Designing a minibinder against a bacterial cyclic nucleotide-binding domain-containing protein

Target sequence: MIDLLDVPLFRGLDPATARAVAAVFARRTLEPMECLFHQGDQGDSLVVVLDGLLELVQDDSGEDVHLADVGPGRVLGLVSLVDPGPRTATLRALDDAEVAVLDQPTFRKLWDAQGDAAARLHFQLALASIHELRSGHRKLLELLYEPLRDRMPPSDADVAKVQARVYQAGFFR

Starting binder sequence: MSVKEGQQAWINALKEMYDSLKESYERFQSEVAPKIGDEEKVEKLEEAFEEALASLERAIRKLEE

All structures and effects on binding described here are computational predictions, not measurements.

The first candidate changes binder Met1 to Arg at the N-terminus and Phe49 to Leu in the second helix. Met1 touches the target's Phe123, and Phe49 its Leu144 and Val166. The pair is predicted to impair binding. Arg1 finds no steady partner and Leu49 keeps only Leu144, so lost hydrophobic contact at either site could be responsible.

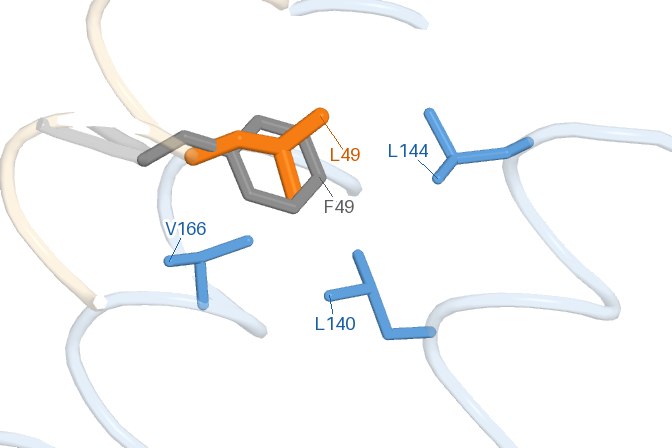
Phe49 to Leu near Leu140, Leu144 and Val166, with the old side chain gray, the new one orange and target residues blue. In every panel, a dashed line is a polar contact in that particular model; the description keeps to bonds found in a majority of the models.

Phe28 to Arg replaces a first-helix residue with no consistent target contact. The result is a predicted loss. Arg28 reaches the target's Leu144, but binder Val32 loses target Tyr145. A charge probably suits this greasy patch poorly.

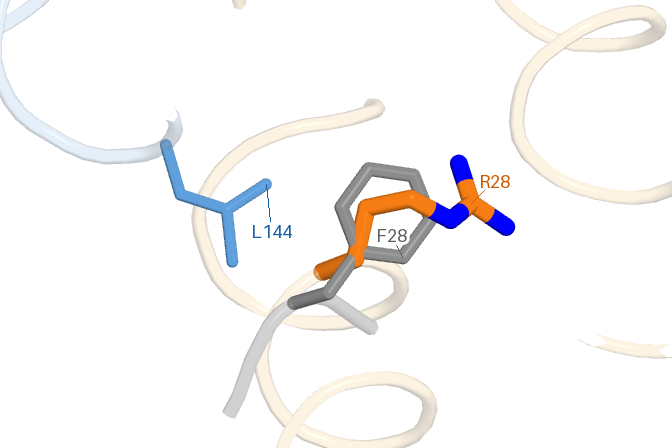
Phe28 to Arg beside target Leu144.

Next come Ala9 to Val and Arg27 to His, both in the first helix. Ala9 has no steady contact, and Arg27 only grazes the target's Tyr145. Together they are predicted to destabilize the complex. Val9 meets target Phe123 and Ala126, and His27 hydrogen-bonds to Tyr145, while binder Val32 loses that tyrosine. These contacts do not clearly explain the result.

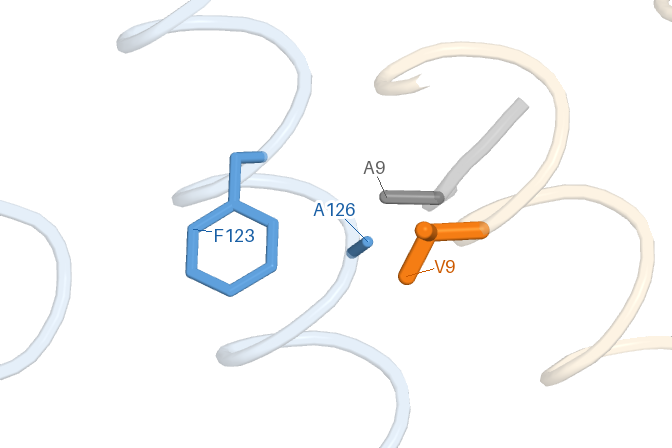
Ala9 to Val with target Phe123 and Ala126.

Ser20 to Thr and Ser24 to Thr sit a turn apart in the first helix. Ser20 brushes the target's His137, and Ser24 its Leu141 and Leu144. This candidate is predicted to improve binding and becomes the incumbent, replacing the starting design. Thr20 rests against target Leu133 and His137, and Thr24 hydrogen-bonds to His137. Threonine adds a methyl while keeping a hydroxyl, which plausibly suits this partly polar surface, though neither mutation can be credited alone.

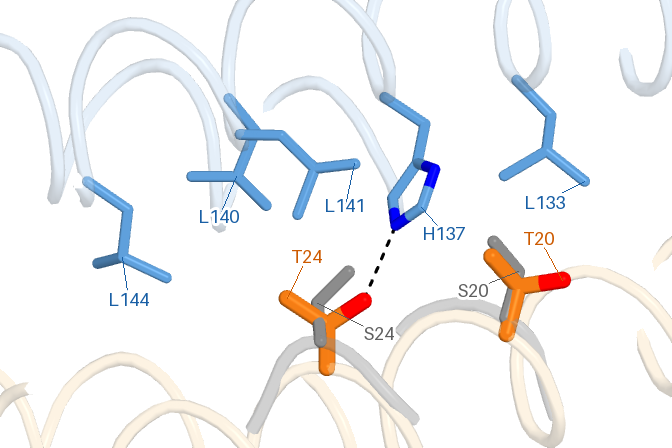
Ser20 to Thr and Ser24 to Thr near target Leu133, His137, Leu140, Leu141 and Leu144.

Arg58 to Gln, in the second helix, alters a residue that forms a salt bridge with the target's Asp83 but lies near its like-charged Arg173. A predicted loss follows. Gln58 still touches Asp83, but the salt bridge is gone, as is binder Ser55's hydrogen bond to that aspartate. The attraction apparently outweighs the nearby repulsion.

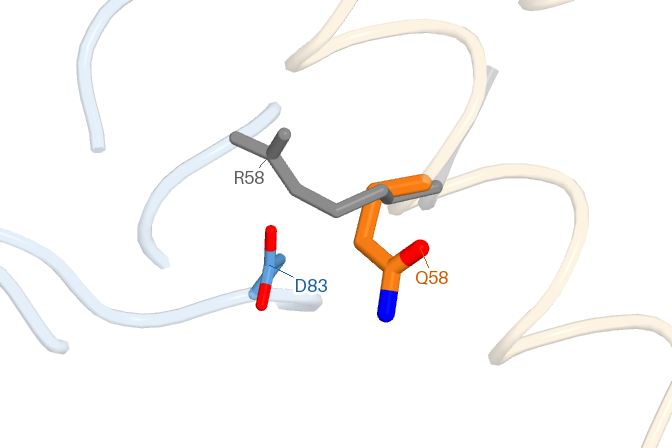
Arg58 to Gln beside target Asp83.

Lys35 to Gln changes a residue late in the first helix that leans on the target's Leu148. Predicted binding is essentially unchanged, and the incumbent stays. Gln35 keeps the contact, suggesting that it needs no charge.

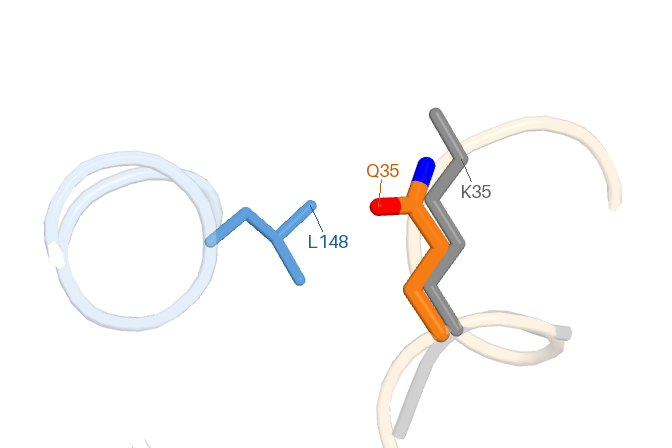
Lys35 to Gln beside target Leu148.

Val3 to Glu and Ile11 to Ala both fall early in the first helix. Val3 touches the target's Gln114 and Ala119, and Ile11 its Trp111. The predicted loss is large. Glu3 only skims target Trp111 and His122, Ala11 has no steady contact, and binder Gln7 loses its hydrogen bond to the Trp111 backbone. Removing both hydrophobic side chains probably loosens this end of the helix, but their shares cannot be separated.

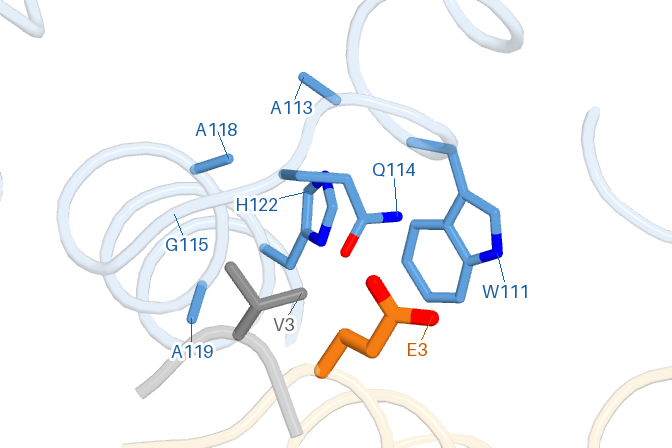
Val3 to Glu near target Trp111, Gln114, Ala119 and His122.

Glu16 to Leu replaces a first-helix residue lying against the target's Ile130. It is predicted to stabilize the complex and joins the threonines in the incumbent. Leu16 contacts target Leu133 instead. A nonpolar side chain likely fits this aliphatic surface better than a carboxylate, which is costly to shield from water.

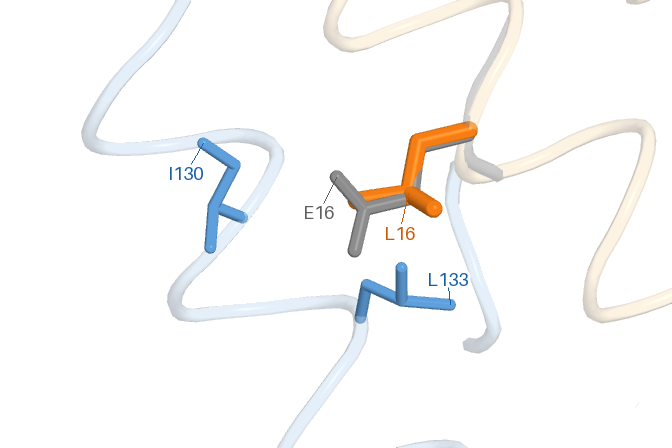
Glu16 to Leu with target Ile130 and Leu133.

Trp10 to Ala targets a first-helix residue nestled among the target's Leu81, Val82, Phe107, Trp111, Leu125 and Ala126, with a hydrogen bond to its Ser129. The mutation is predicted to impair binding severely. Ala10 reaches only Trp111 and Ala126, presumably leaving a hydrophobic pocket mostly empty.

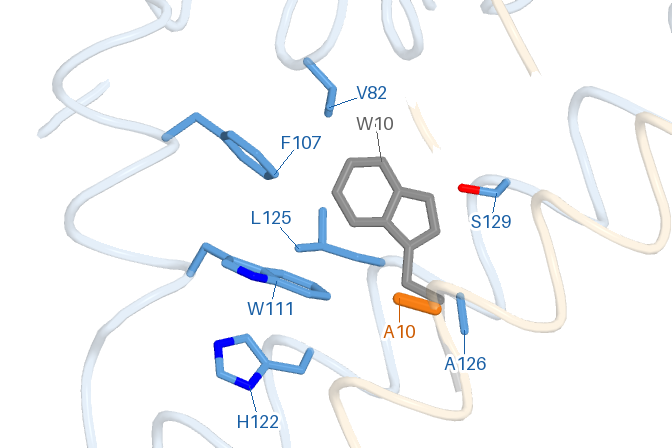
Trp10 to Ala among target residues including Phe107, Trp111, Leu125 and Ser129.

Trp10 to Phe changes the same residue, starting from the same pocket contacts and hydrogen bond. This is a predicted gain, and Phe10 enters the incumbent. It gives up the target's Ser129 and Leu81 but keeps the other contacts and adds Leu78. The hydrogen bond seems dispensable, and a somewhat smaller hydrophobic group may fit more comfortably.

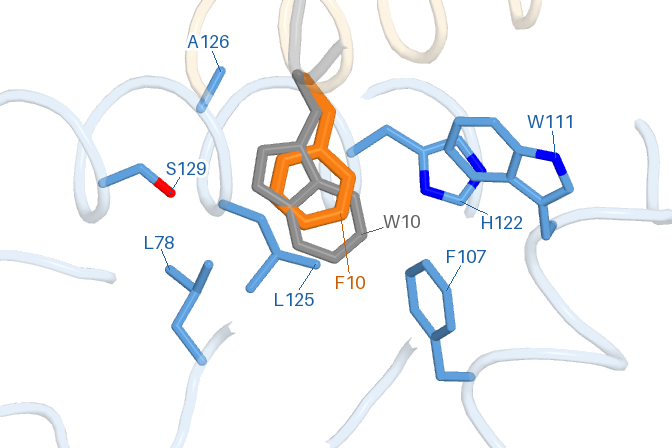
Trp10 to Phe among target residues including Leu78, Phe107, Trp111 and Ser129.

Gln7 to Lys alters the first-helix residue that hydrogen-bonds to the backbone of the target's Trp111 and touches Trp111 and His122. Predicted binding holds about level, so Gln7 stays. Lys7 reproduces these interactions, probably because it too is a slender chain ending in a hydrogen-bond donor.

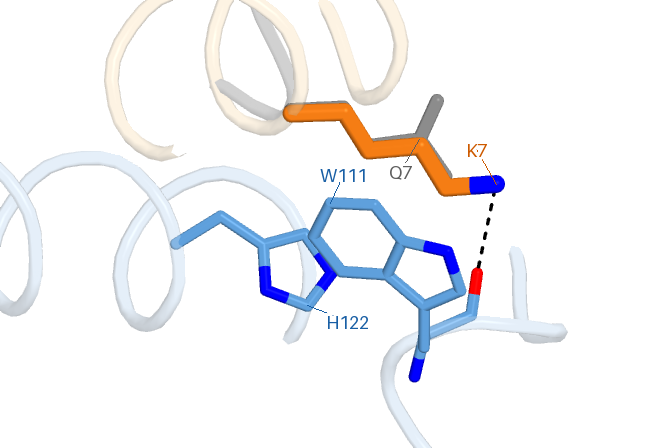
Gln7 to Lys with target Trp111 and His122.

Ala48 to Gln enlarges a second-helix residue facing the target's Gln163, Val166 and Tyr167. No clear change in binding is predicted, and Ala48 is retained. Gln48 touches only Gln163, so the other contacts may contribute little.

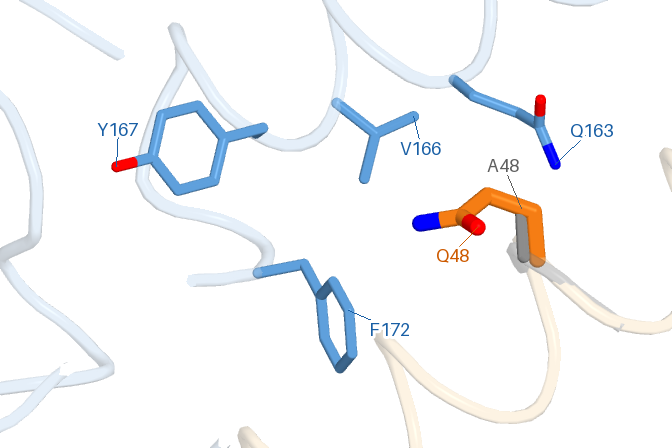
Ala48 to Gln near target Gln163, Val166, Tyr167 and Phe172.

Phe10 to Leu returns to the pocket, where the ring meets the target's Leu78, Val82, Phe107, Trp111, Leu125 and Ala126. The prediction is roughly a tie, leaving Phe10 in place. Leu10 loses Leu78 and Val82, but binder Leu14 picks up Leu78. The pocket seems to need adequate hydrophobic bulk more than an aromatic ring.

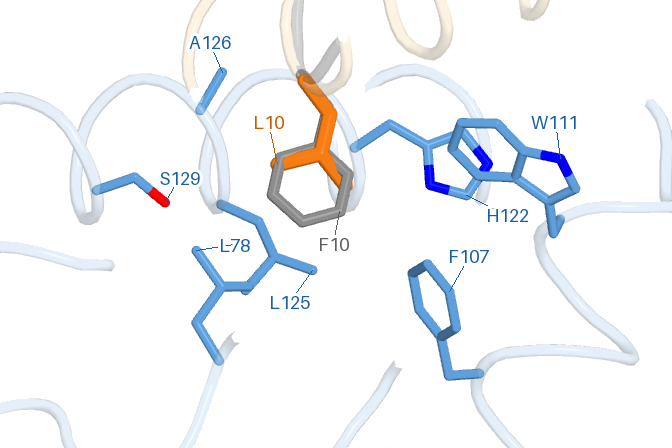
Phe10 to Leu among target residues including Leu78, Phe107, Trp111 and Leu125.

Glu51 to Ile and Leu56 to Asp both lie in the second helix. Glu51 forms a salt bridge with the target's Arg173, and Leu56 touches its Val79. The predicted effect is neutral, and neither is kept. Ile51 trades the salt bridge for contact with target Tyr167, while Asp56 scarcely reaches Val79. Both sites may be tolerant, or opposite effects may cancel.

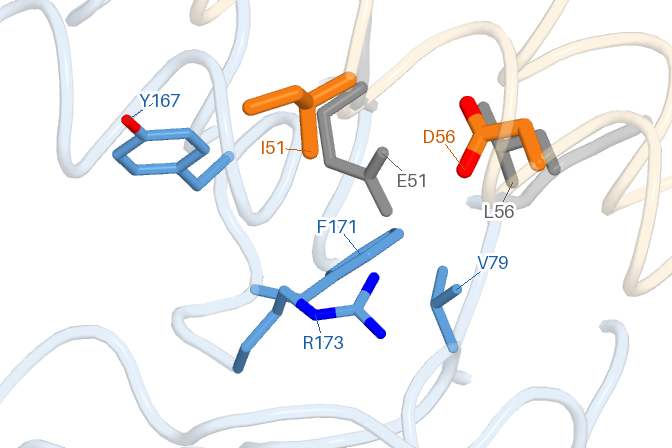
Glu51 to Ile and Leu56 to Asp near target Val79, Tyr167, Phe171 and Arg173.

Gln7 to Trp revisits the residue that touches the target's His122 and hydrogen-bonds to its Trp111 backbone. The complex is predicted to be strongly destabilized. Trp7 still touches Trp111 but loses the hydrogen bond and His122, and binder Ala9, Phe10 and Ile11 each shed a contact. Since lysine is tolerated, the rigid ring probably cannot make the bond and disturbs its neighbors.

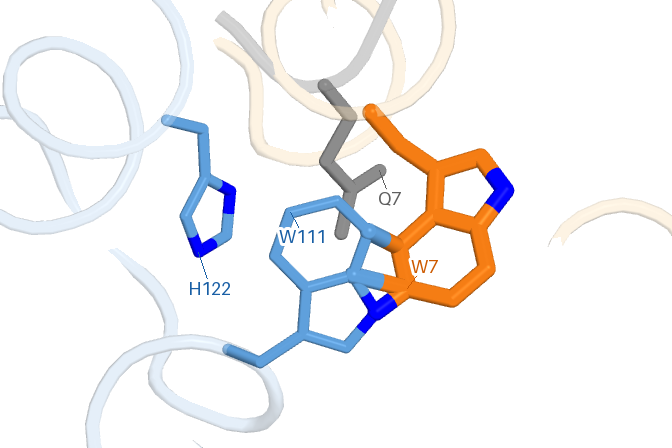
Gln7 to Trp with target Trp111 and His122.

Val3 to Tyr changes the residue resting on the target's Gln114 and Ala119, this time alone. It is predicted to impair binding. Tyr3 keeps Gln114 but loses Ala119. Consistent with the earlier glutamate candidate, this spot seems to suit a compact nonpolar side chain.

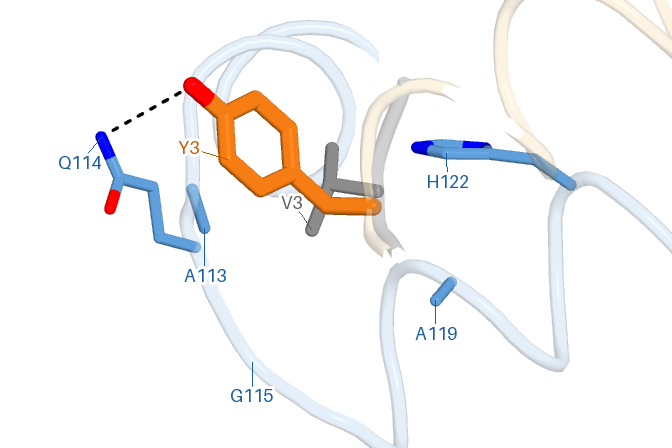
Val3 to Tyr near target Gln114, Ala119 and His122.

Leu21 to Pro alters a residue midway along the first helix that contacts the target's Phe171. The outcome is a predicted loss. Pro21 touches target Leu133 instead. Proline lacks the backbone hydrogen that helices depend on, so strain may compound the lost contact.

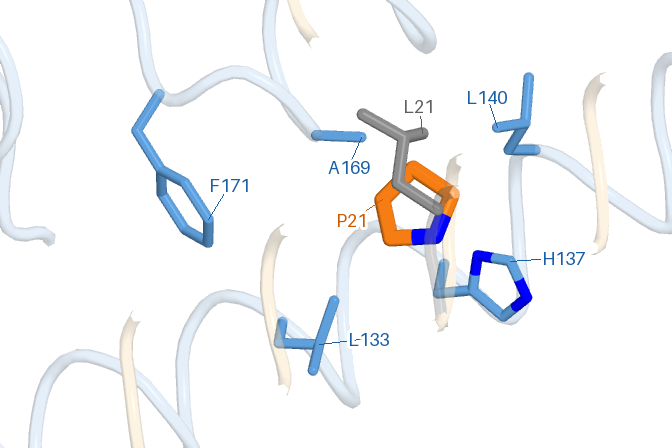
Leu21 to Pro near target Leu133, His137, Leu140 and Phe171.

The best design overall carries Trp10 to Phe, Glu16 to Leu, Ser20 to Thr and Ser24 to Thr. It is predicted to bind far better than the starting design, with a confidently modelled interface.

Final binder sequence: MSVKEGQQAFINALKLMYDTLKETYERFQSEVAPKIGDEEKVEKLEEAFEEALASLERAIRKLEE

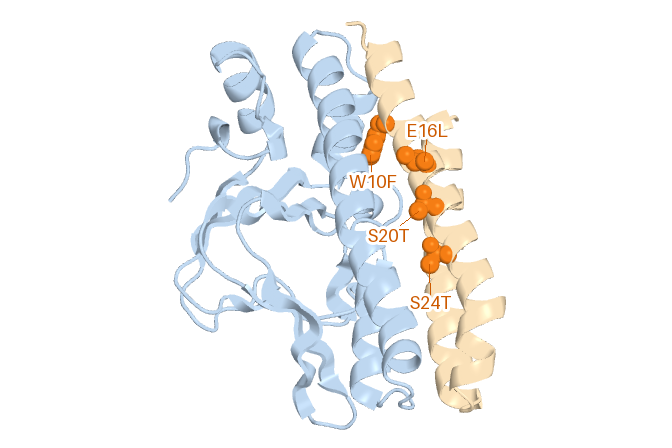
The final complex, with the target pale blue, the binder pale orange and side chains that differ from the start as orange spheres.

For this target, the predictions favor a first helix anchored by Phe or Leu at binder position 10, filling the pocket around the target's Phe107, Trp111 and Leu125. Nearby, they favor compact Val at position 3 and a slender donor, Gln or Lys, at position 7 for the target's Trp111 backbone. Farther along, they favor Leu at 16 against target Leu133 and the threonine pair at 20 and 24 beside target His137. On the second helix, they favor keeping Arg58 paired with target Asp83. Binder positions 35 and 48 appear more forgiving. The changes to avoid are a tiny side chain at 10, bulky rings at 3 or 7, proline at 21 and arginine at 28. Disturbing the hydrophobic contacts at 1, 11 and 49 also looks risky, though those positions change only alongside other mutations.